# Designing a minibinder against a DUF1893 domain-containing protein

The target was a DUF1893 domain-containing protein from Bacteroidales.

Target sequence: MKEELQDLIDLLHERKCSCVLRNGEIYTFERRGVEDLYALLREQSGLLLGADVADKVVGKGAAALMVLGRVRRVYADVLSEPAYGLLFQTGISVSYGRLVSAIRNRAGNGWCPVETLCRDKETAEECLPLIAGFVERLRI

Starting binder: NEALEALKGDIKALLESKSIDEDDVEGALKRVKGLRKSFPIKEDFESFVYAVLYLFEEKADEEEDEEERERLLRRLERQAEEVLEEAREEEERN

Co-folded model of the target and the binder:
């Protein structure tokens, strides 16, 4: 647990949000999964560069987007092992409440969609097209 | 692909409707399964299945009746997994 992130962690738990980002100012996001991080990377990547992030659930897809955005520090209430691997490789400072083998789907009987789609990819760059494809297909 | 575009249109109409039921879910996912060969790359098909699942789960969360909501969510997860499992088995045979 990082003392410098504690105020972000407090906000994460006090507000109806899934993610709190600090880069000069503080921003909160409410959407589940990777949608908000993907939008930031595409449209406002400067907010990710060097940011501190507190997030409720970080799987491999979210980690990949944080790597590509060059986030500085991440705290996750729940962090998956595949996500940890990506963050650790890149030197992003990471801490967590729980480390789990994978982010699960709603039923708990399998992996969540993005965790599954990215499963066999080794780098954040390899994950991006799959994340982009998934997010864009949500626009049916 | 005309069948794919027709399915997308029908899914959009369901998502814009007042509510959906288990028959809507069953019919939509059977049509998704039938489009397997329209996606030469397995990962593209899986992404499509997951996107459909995600959208219907958000729609199901709008259901105020807790028992009906749980039935819809269980059906969505079960049928999507069946579709994905068949795609994995097809890959193994090839």
């Amino acid at each position: 647990m990082k003392e410098e992130l504690q105020d972000l962690i407090d906000l994460l738990h006090e507000r109806k949000c899934s993610c709190v980002l600090r880069n000069g100012e503080i921003y909160t996001f409410e959407r589940r999964g990777v949608e908000d991080l993907y939008a930031l990377l595409r449209e406002q990547s400067g907010l990710l560069l060097g940011a501190d992030v507190a997030d409720k659930v970080v799987g491999k897809g979210a980690a990949a987007l944080m790597v590509l955005g060059r986030v500085r520090r991440v705290y996750a209430d729940v962090l998956s092992e595949p996500a940890y691997g990506l963050l650790f490789q890149t030197g992003i400072s990471v801490s967590y409440g729980r480390l789990v083998s994978a982010i699960r789907n709603r039923a708990g009987n399998g992996w969540c969609p993005v965790e599954t789609l990215c499963r066999d990819k080794e780098t954040a760059e390899e994950c991006l097209p799959l994340i982009a494809g998934f997010v864009e297909r949500l626009r049916i | 692909n005309e069948a794919l575009e027709a399915l997308k249109g029908d899914i959009k109409a369901l998502l814009e409707s007042k509510s959906i039921d288990e028959d809507d879910v069953e019919g939509a996912l059977k049509r998704v399964k039938g489009l397997r060969k329209s996606f030469p790359i397995k990962e593209d098909f899986e992404s499509f299945v997951y996107a459909v699942l995600y959208l219907f789960e958000e729609k199901a969360d709008e259901e105020e009746d807790e028992e009906e909501r749980e039935r819809l969510l269980r059906r969505l997860e079960r049928q999507a997994e069946e579709v994905l499992e068949e795609a994995r088995e097809e890959e193994e045979r090839n």

Every structure and binding outcome here was computed, not measured.

## L to Y at position 73, E to D at position 77

With these swaps, predicted binding got far better than at the start, making this variant the working design. On helix 4, L73 had only grazed target R106, whereas the broader tyrosine rested against it. D77 kept a hydrogen bond to target N105 and added one to N109. Either swap could have improved the hold on this target loop.

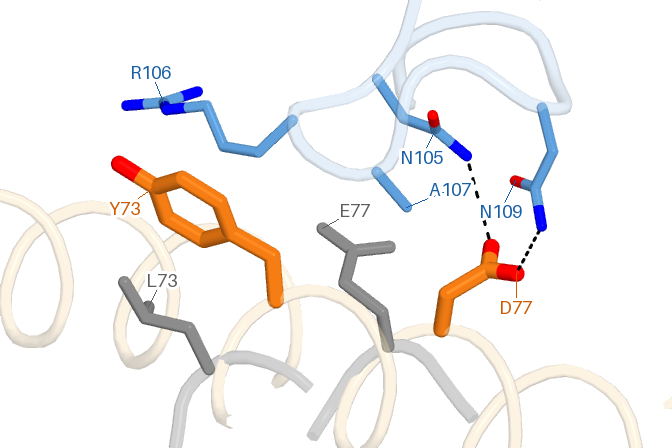
L to Y at position 73 and E to D at position 77 (old side chains gray, new orange) near target N105, R106 and N109 (blue). Throughout, dashed lines are the polar contacts of just the one model drawn; the description keeps to bonds found in a majority of the models.

## K to R at positions 12 and 33, Y to E at position 54

Incorporating these swaps sharply reduced predicted affinity, and they were dropped. On helix 3, E54 traded tyrosine's hydrogen bond to the backbone of target R32 for a salt bridge with R106. Binder R12 still touched target I140, and position 33 lay outside the interface. These contacts did not explain the loss.

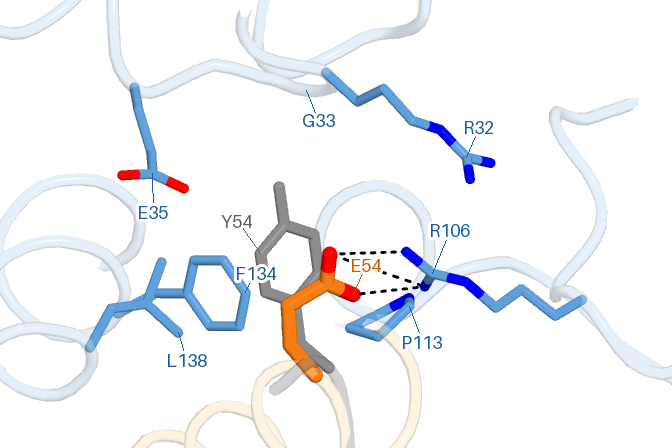
Y to E at position 54, near target R32, R106 and F134.

## F to D at position 48, Y to V at position 50

The prediction was for much weaker binding, and the working design stood. On helix 3, F48 had lain against target R137, and Y50 across target P113, T116 and L117. The variant could not be placed reliably, perhaps because removing both rings took away too much packing surface.

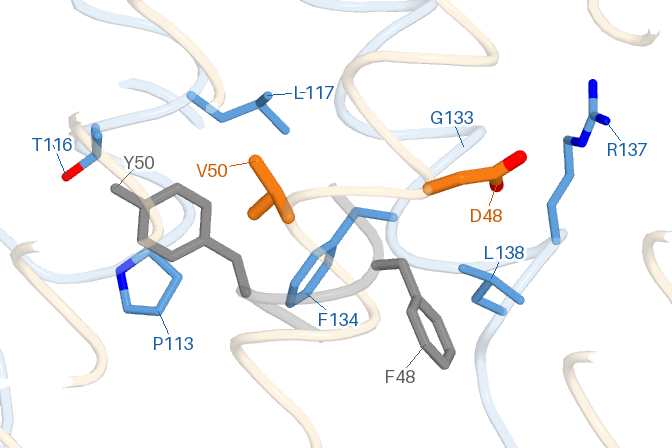
F to D at position 48 and Y to V at position 50, near target P113, L117 and R137.

## K to I at position 8, S to Q at position 47, E to Y at position 57

Against the working design, this variant lost heavily on modelled affinity and was discarded. Binder S47 had hydrogen-bonded to target R137, E57 had paired with target R106, and K8 had brushed target I140. No dependable bound structure emerged, leaving the cause open.

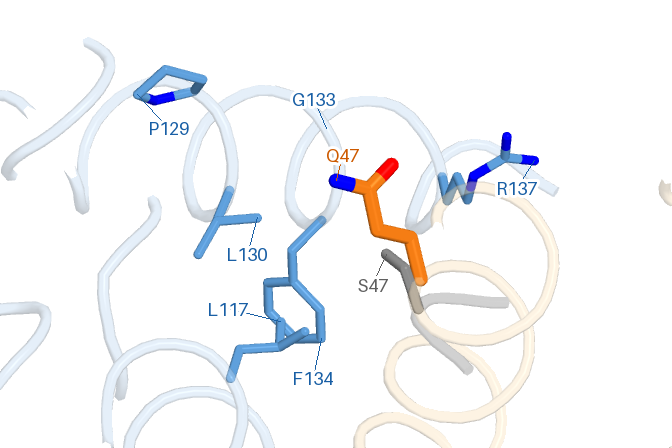
S to Q at position 47, near target L117, F134 and R137.

## K to R at position 12, E to D at position 57

This variant was predicted to be a stronger binder than the working design and replaced it. On helix 1, R12 hydrogen-bonded to the backbone of target I140, which lysine had simply touched. On helix 3, D57 formed salt bridges with target R32 and R106, where glutamate had engaged only R106. These gains may have outweighed binder D61's lost bridge to target R106.

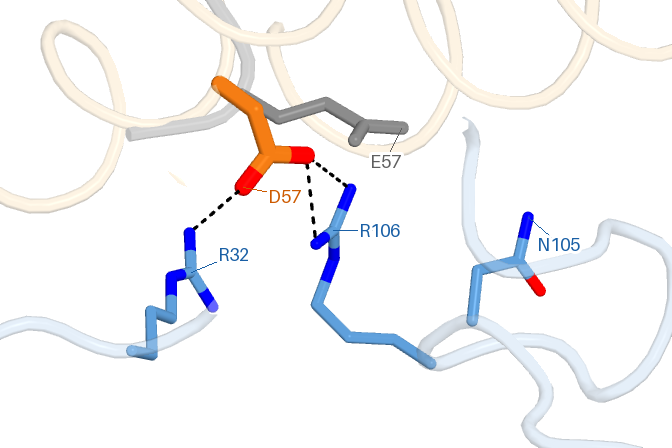
E to D at position 57, near target R32, N105 and R106.

## G to S at position 27, S to V at position 47, E to D at position 58

Here, computed binding got better, and all three swaps were kept. V47 gave up serine's hydrogen bond to target R137 but nestled against L117, L130, G133 and F134, a nonpolar patch that plausibly suited valine. Shortening binder E58 removed a close approach to the like-charged target E35. Position 27, on helix 2, made no lasting contact.

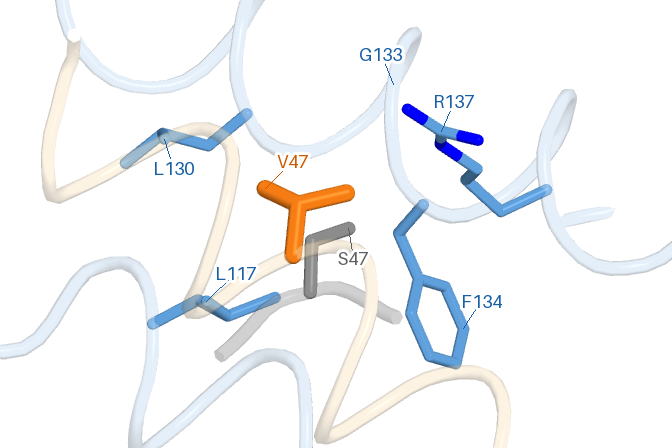
S to V at position 47, near target L117, L130, G133 and F134.

## F to W at position 48, L to I at position 76

Incorporating this pair reduced expected affinity, so neither was kept. W48 leaned on target R137 as phenylalanine had, while I76 lost leucine's faint contact with target W111. Binder E46 also lost a salt bridge to target R119, but other contacts formed, and no clear cause stood out.

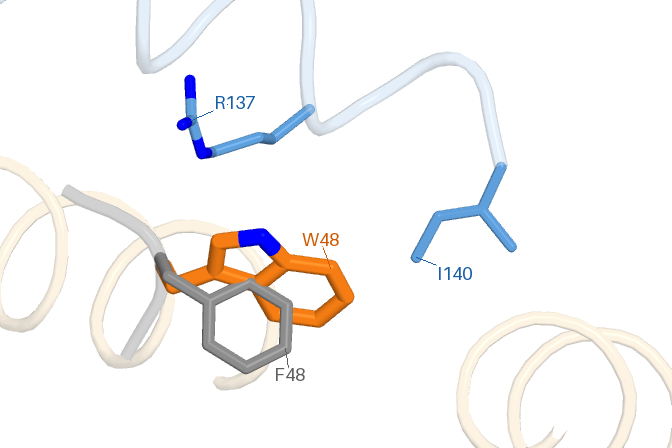
F to W at position 48, near target R137 and I140.

## E to I at position 43, A to L at position 80

On this prediction, the swaps made binding far weaker, and both were rejected. I43 still touched target L130 but, being uncharged, lost the salt bridge to K121. The bulkier L80 stayed against target W111 while binder Y50 and L53 lost contact with it. Lost charge pairing, crowding or both could have been responsible.

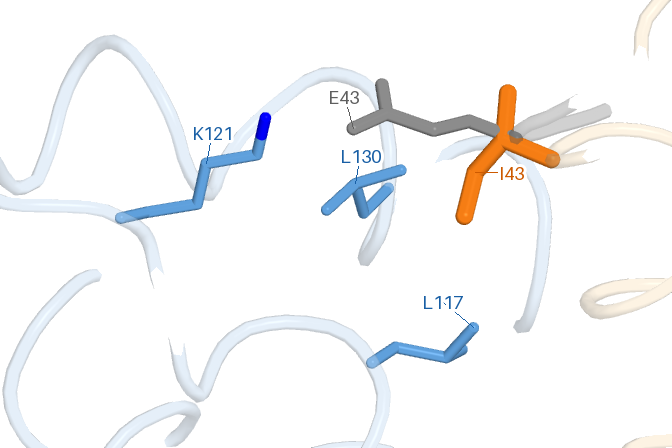
E to I at position 43, near target K121 and L130.

## K to L at position 42, Y to E at position 54, F to L at position 56

This variant won on predicted affinity and became the working design. E54 lost tyrosine's contact with target P113, kept those with F134 and L138, and added a salt bridge to R106. Neither new leucine steadily touched the target, yet binder L15 now reached target I140, and binder F39 reached target R137. E54 had earlier appeared in a much poorer variant, so its value probably depended on the surrounding sequence.

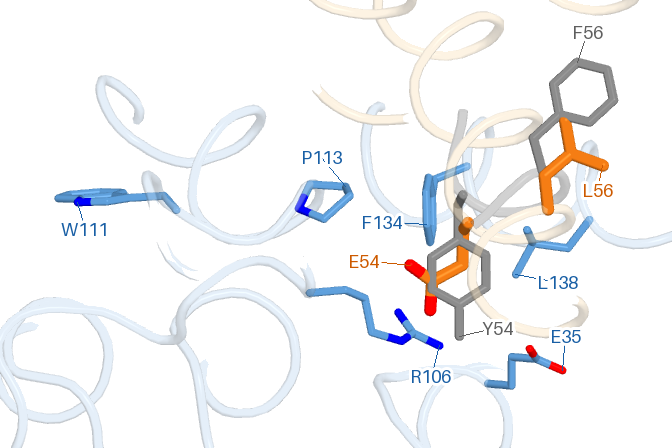
Y to E at position 54 and F to L at position 56, with target R106, F134 and L138.

## F to W at position 48, E to L at position 54

Versus the working design, this variant was modelled as much the weaker binder and was set aside. It had no trustworthy placement on the target. Leucine could not reproduce E54's salt bridge to target R106, but W48 had also featured in an earlier loss, so either might have contributed.

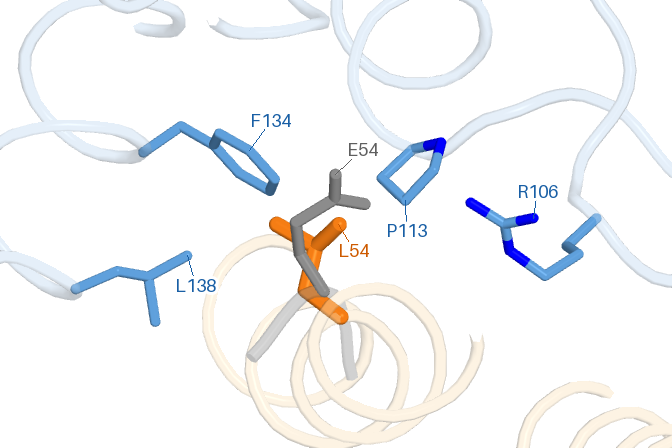
E to L at position 54, near target R106, F134 and L138.

## V to A at position 25, E to Q at position 70

With these swaps, predicted binding stayed about where it was, and the working design was retained. Position 25 remained outside the interface, and Q70 skimmed target R106 as glutamate had, suggesting that this peripheral charge mattered little.

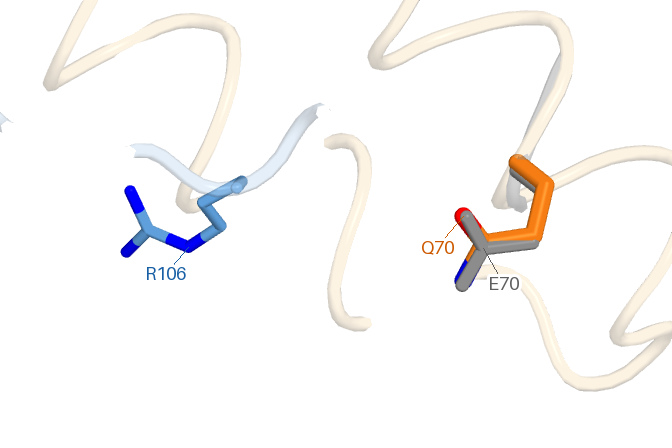
E to Q at position 70, near target R106.

## Y to V at position 50, E to Q at position 70, D to N at position 77

Incorporating these swaps greatly reduced computed affinity, and none was carried forward. The smaller V50 no longer reached target T116. N77 kept the hydrogen bond to target N109 but lost the one to N105, along with contact to A107. Since Q70 had seemed harmless before, positions 50 and 77 were the likelier causes.

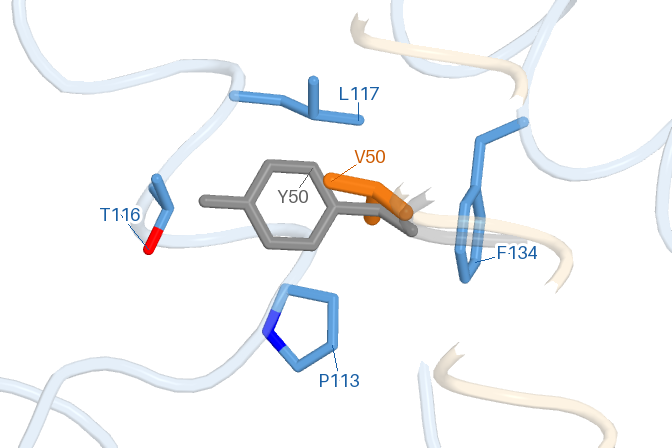
Y to V at position 50, near target P113, T116, L117 and F134.

## G to K at position 9, V to A at position 25

On this prediction, binding was essentially no different, and the swaps were not adopted. Neither position, on helices 1 and 2 respectively, held a lasting target contact before or after, which probably explained the tolerance.

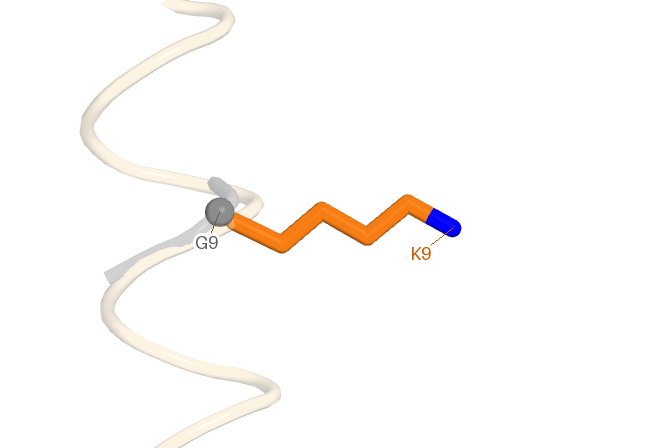
G to K at position 9, with no target residue close enough to draw.

## D to G at position 23, E to A at position 46, D to L at position 57

Against the working design, this variant lost badly on predicted affinity and was dropped. L57 only grazed target R106, where aspartate had sat closely, and A46 lost a slight touch on target L117. G23 lay outside the interface, though glycine may have loosened helix 2. Removing three acids may also have weakened attraction to this arginine-rich site.

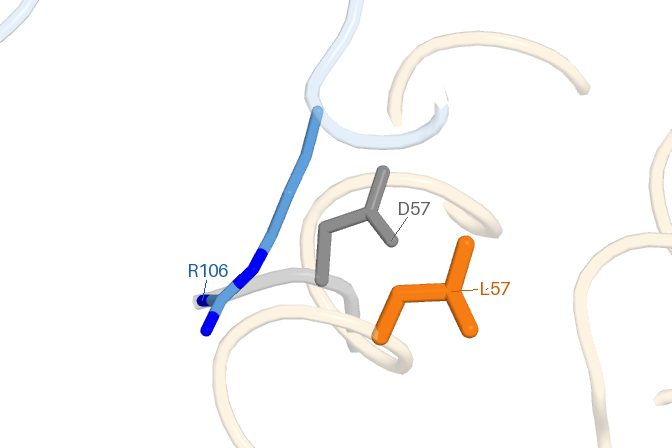
D to L at position 57, near target R106.

## R to L at position 12, A to L at position 51, R to H at position 74

This variant was expected to bind far more weakly than the working design, which stood. No convincing complex emerged. Binder A51 had fitted against target F134 and R137, where leucine may have been too large. However, R12 had contacted target I140 and R74 had brushed target A107, so the cause was not isolated.

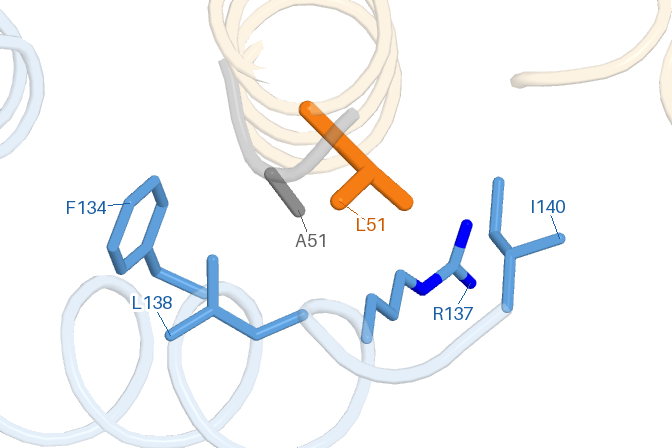
A to L at position 51, near target F134 and R137.

## R to K at position 12, E to R at positions 54 and 70

Here, modelled binding got far worse, and the swaps were discarded. R54 lost the salt bridge to target R106 and the contact with L138, and brought a positive charge near target R32, making repulsion a plausible contributor. Binder K12 and R70 made no steady contact, where their predecessors had touched target I140 and grazed target R106, respectively.

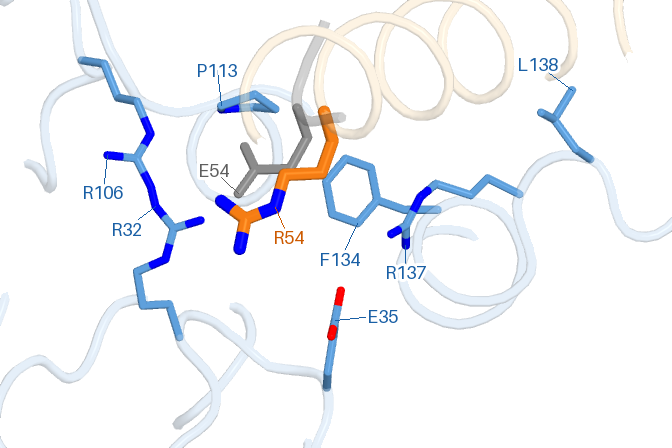
E to R at position 54, near target R32, R106 and F134.

## E to F at position 54, D to N at position 58

Incorporating this pair cut predicted affinity steeply, leaving the working design unchanged. F54 gained packing against target R32 and P113 but lost the bridge to R106. Binder D58 had by now been pairing with both target R32 and R106, whereas N58 only hydrogen-bonded to R32. Extra packing apparently could not replace the charge pairs.

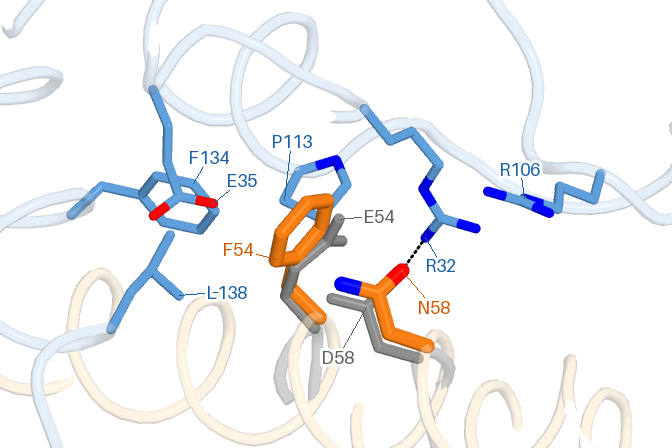
E to F at position 54 and D to N at position 58, near target R32, R106 and P113.

## The final design

The best design overall came from the variant with swaps at positions 42, 54 and 56, and was predicted to bind far better than the start. Its accumulated changes were R12, S27, L42, V47, E54, L56, D57, D58, Y73 and D77.

Final binder: NEALEALKGDIRALLESKSIDEDDVESALKRVKGLRKSFPILEDFEVFVYAVLELLDDKADEEEDEEERERLYRRLDRQAEEVLEEAREEEERN

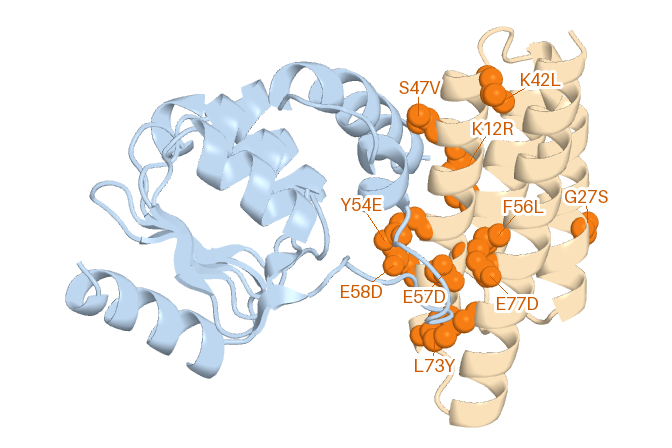
The final complex, with the target pale blue, the binder pale orange and side chains changed from the start as orange spheres.

## What this target wants from a binder

The predictions favored a largely nonpolar strip on binder helix 3: compact V47 and A51 against target F134, aromatic Y50 across target P113, T116 and L117, and F48 against target R137. Binder I11, R12, L15 and L55 gathered around target I140.

They also favored acids flanking that strip, with E43 facing target K121, and E54, D57, D58 and D61 facing target R106 or R32. On helix 4, aromatic Y73 lay against target R106, while D77 hydrogen-bonded to target N105 and N109.

Because swaps always came in groups, these preferences were inferences. With that caution, the predictions argued against shrinking Y50, replacing F48, enlarging A51 or A80, neutralizing the interface acids, or placing a positive charge at binder position 54.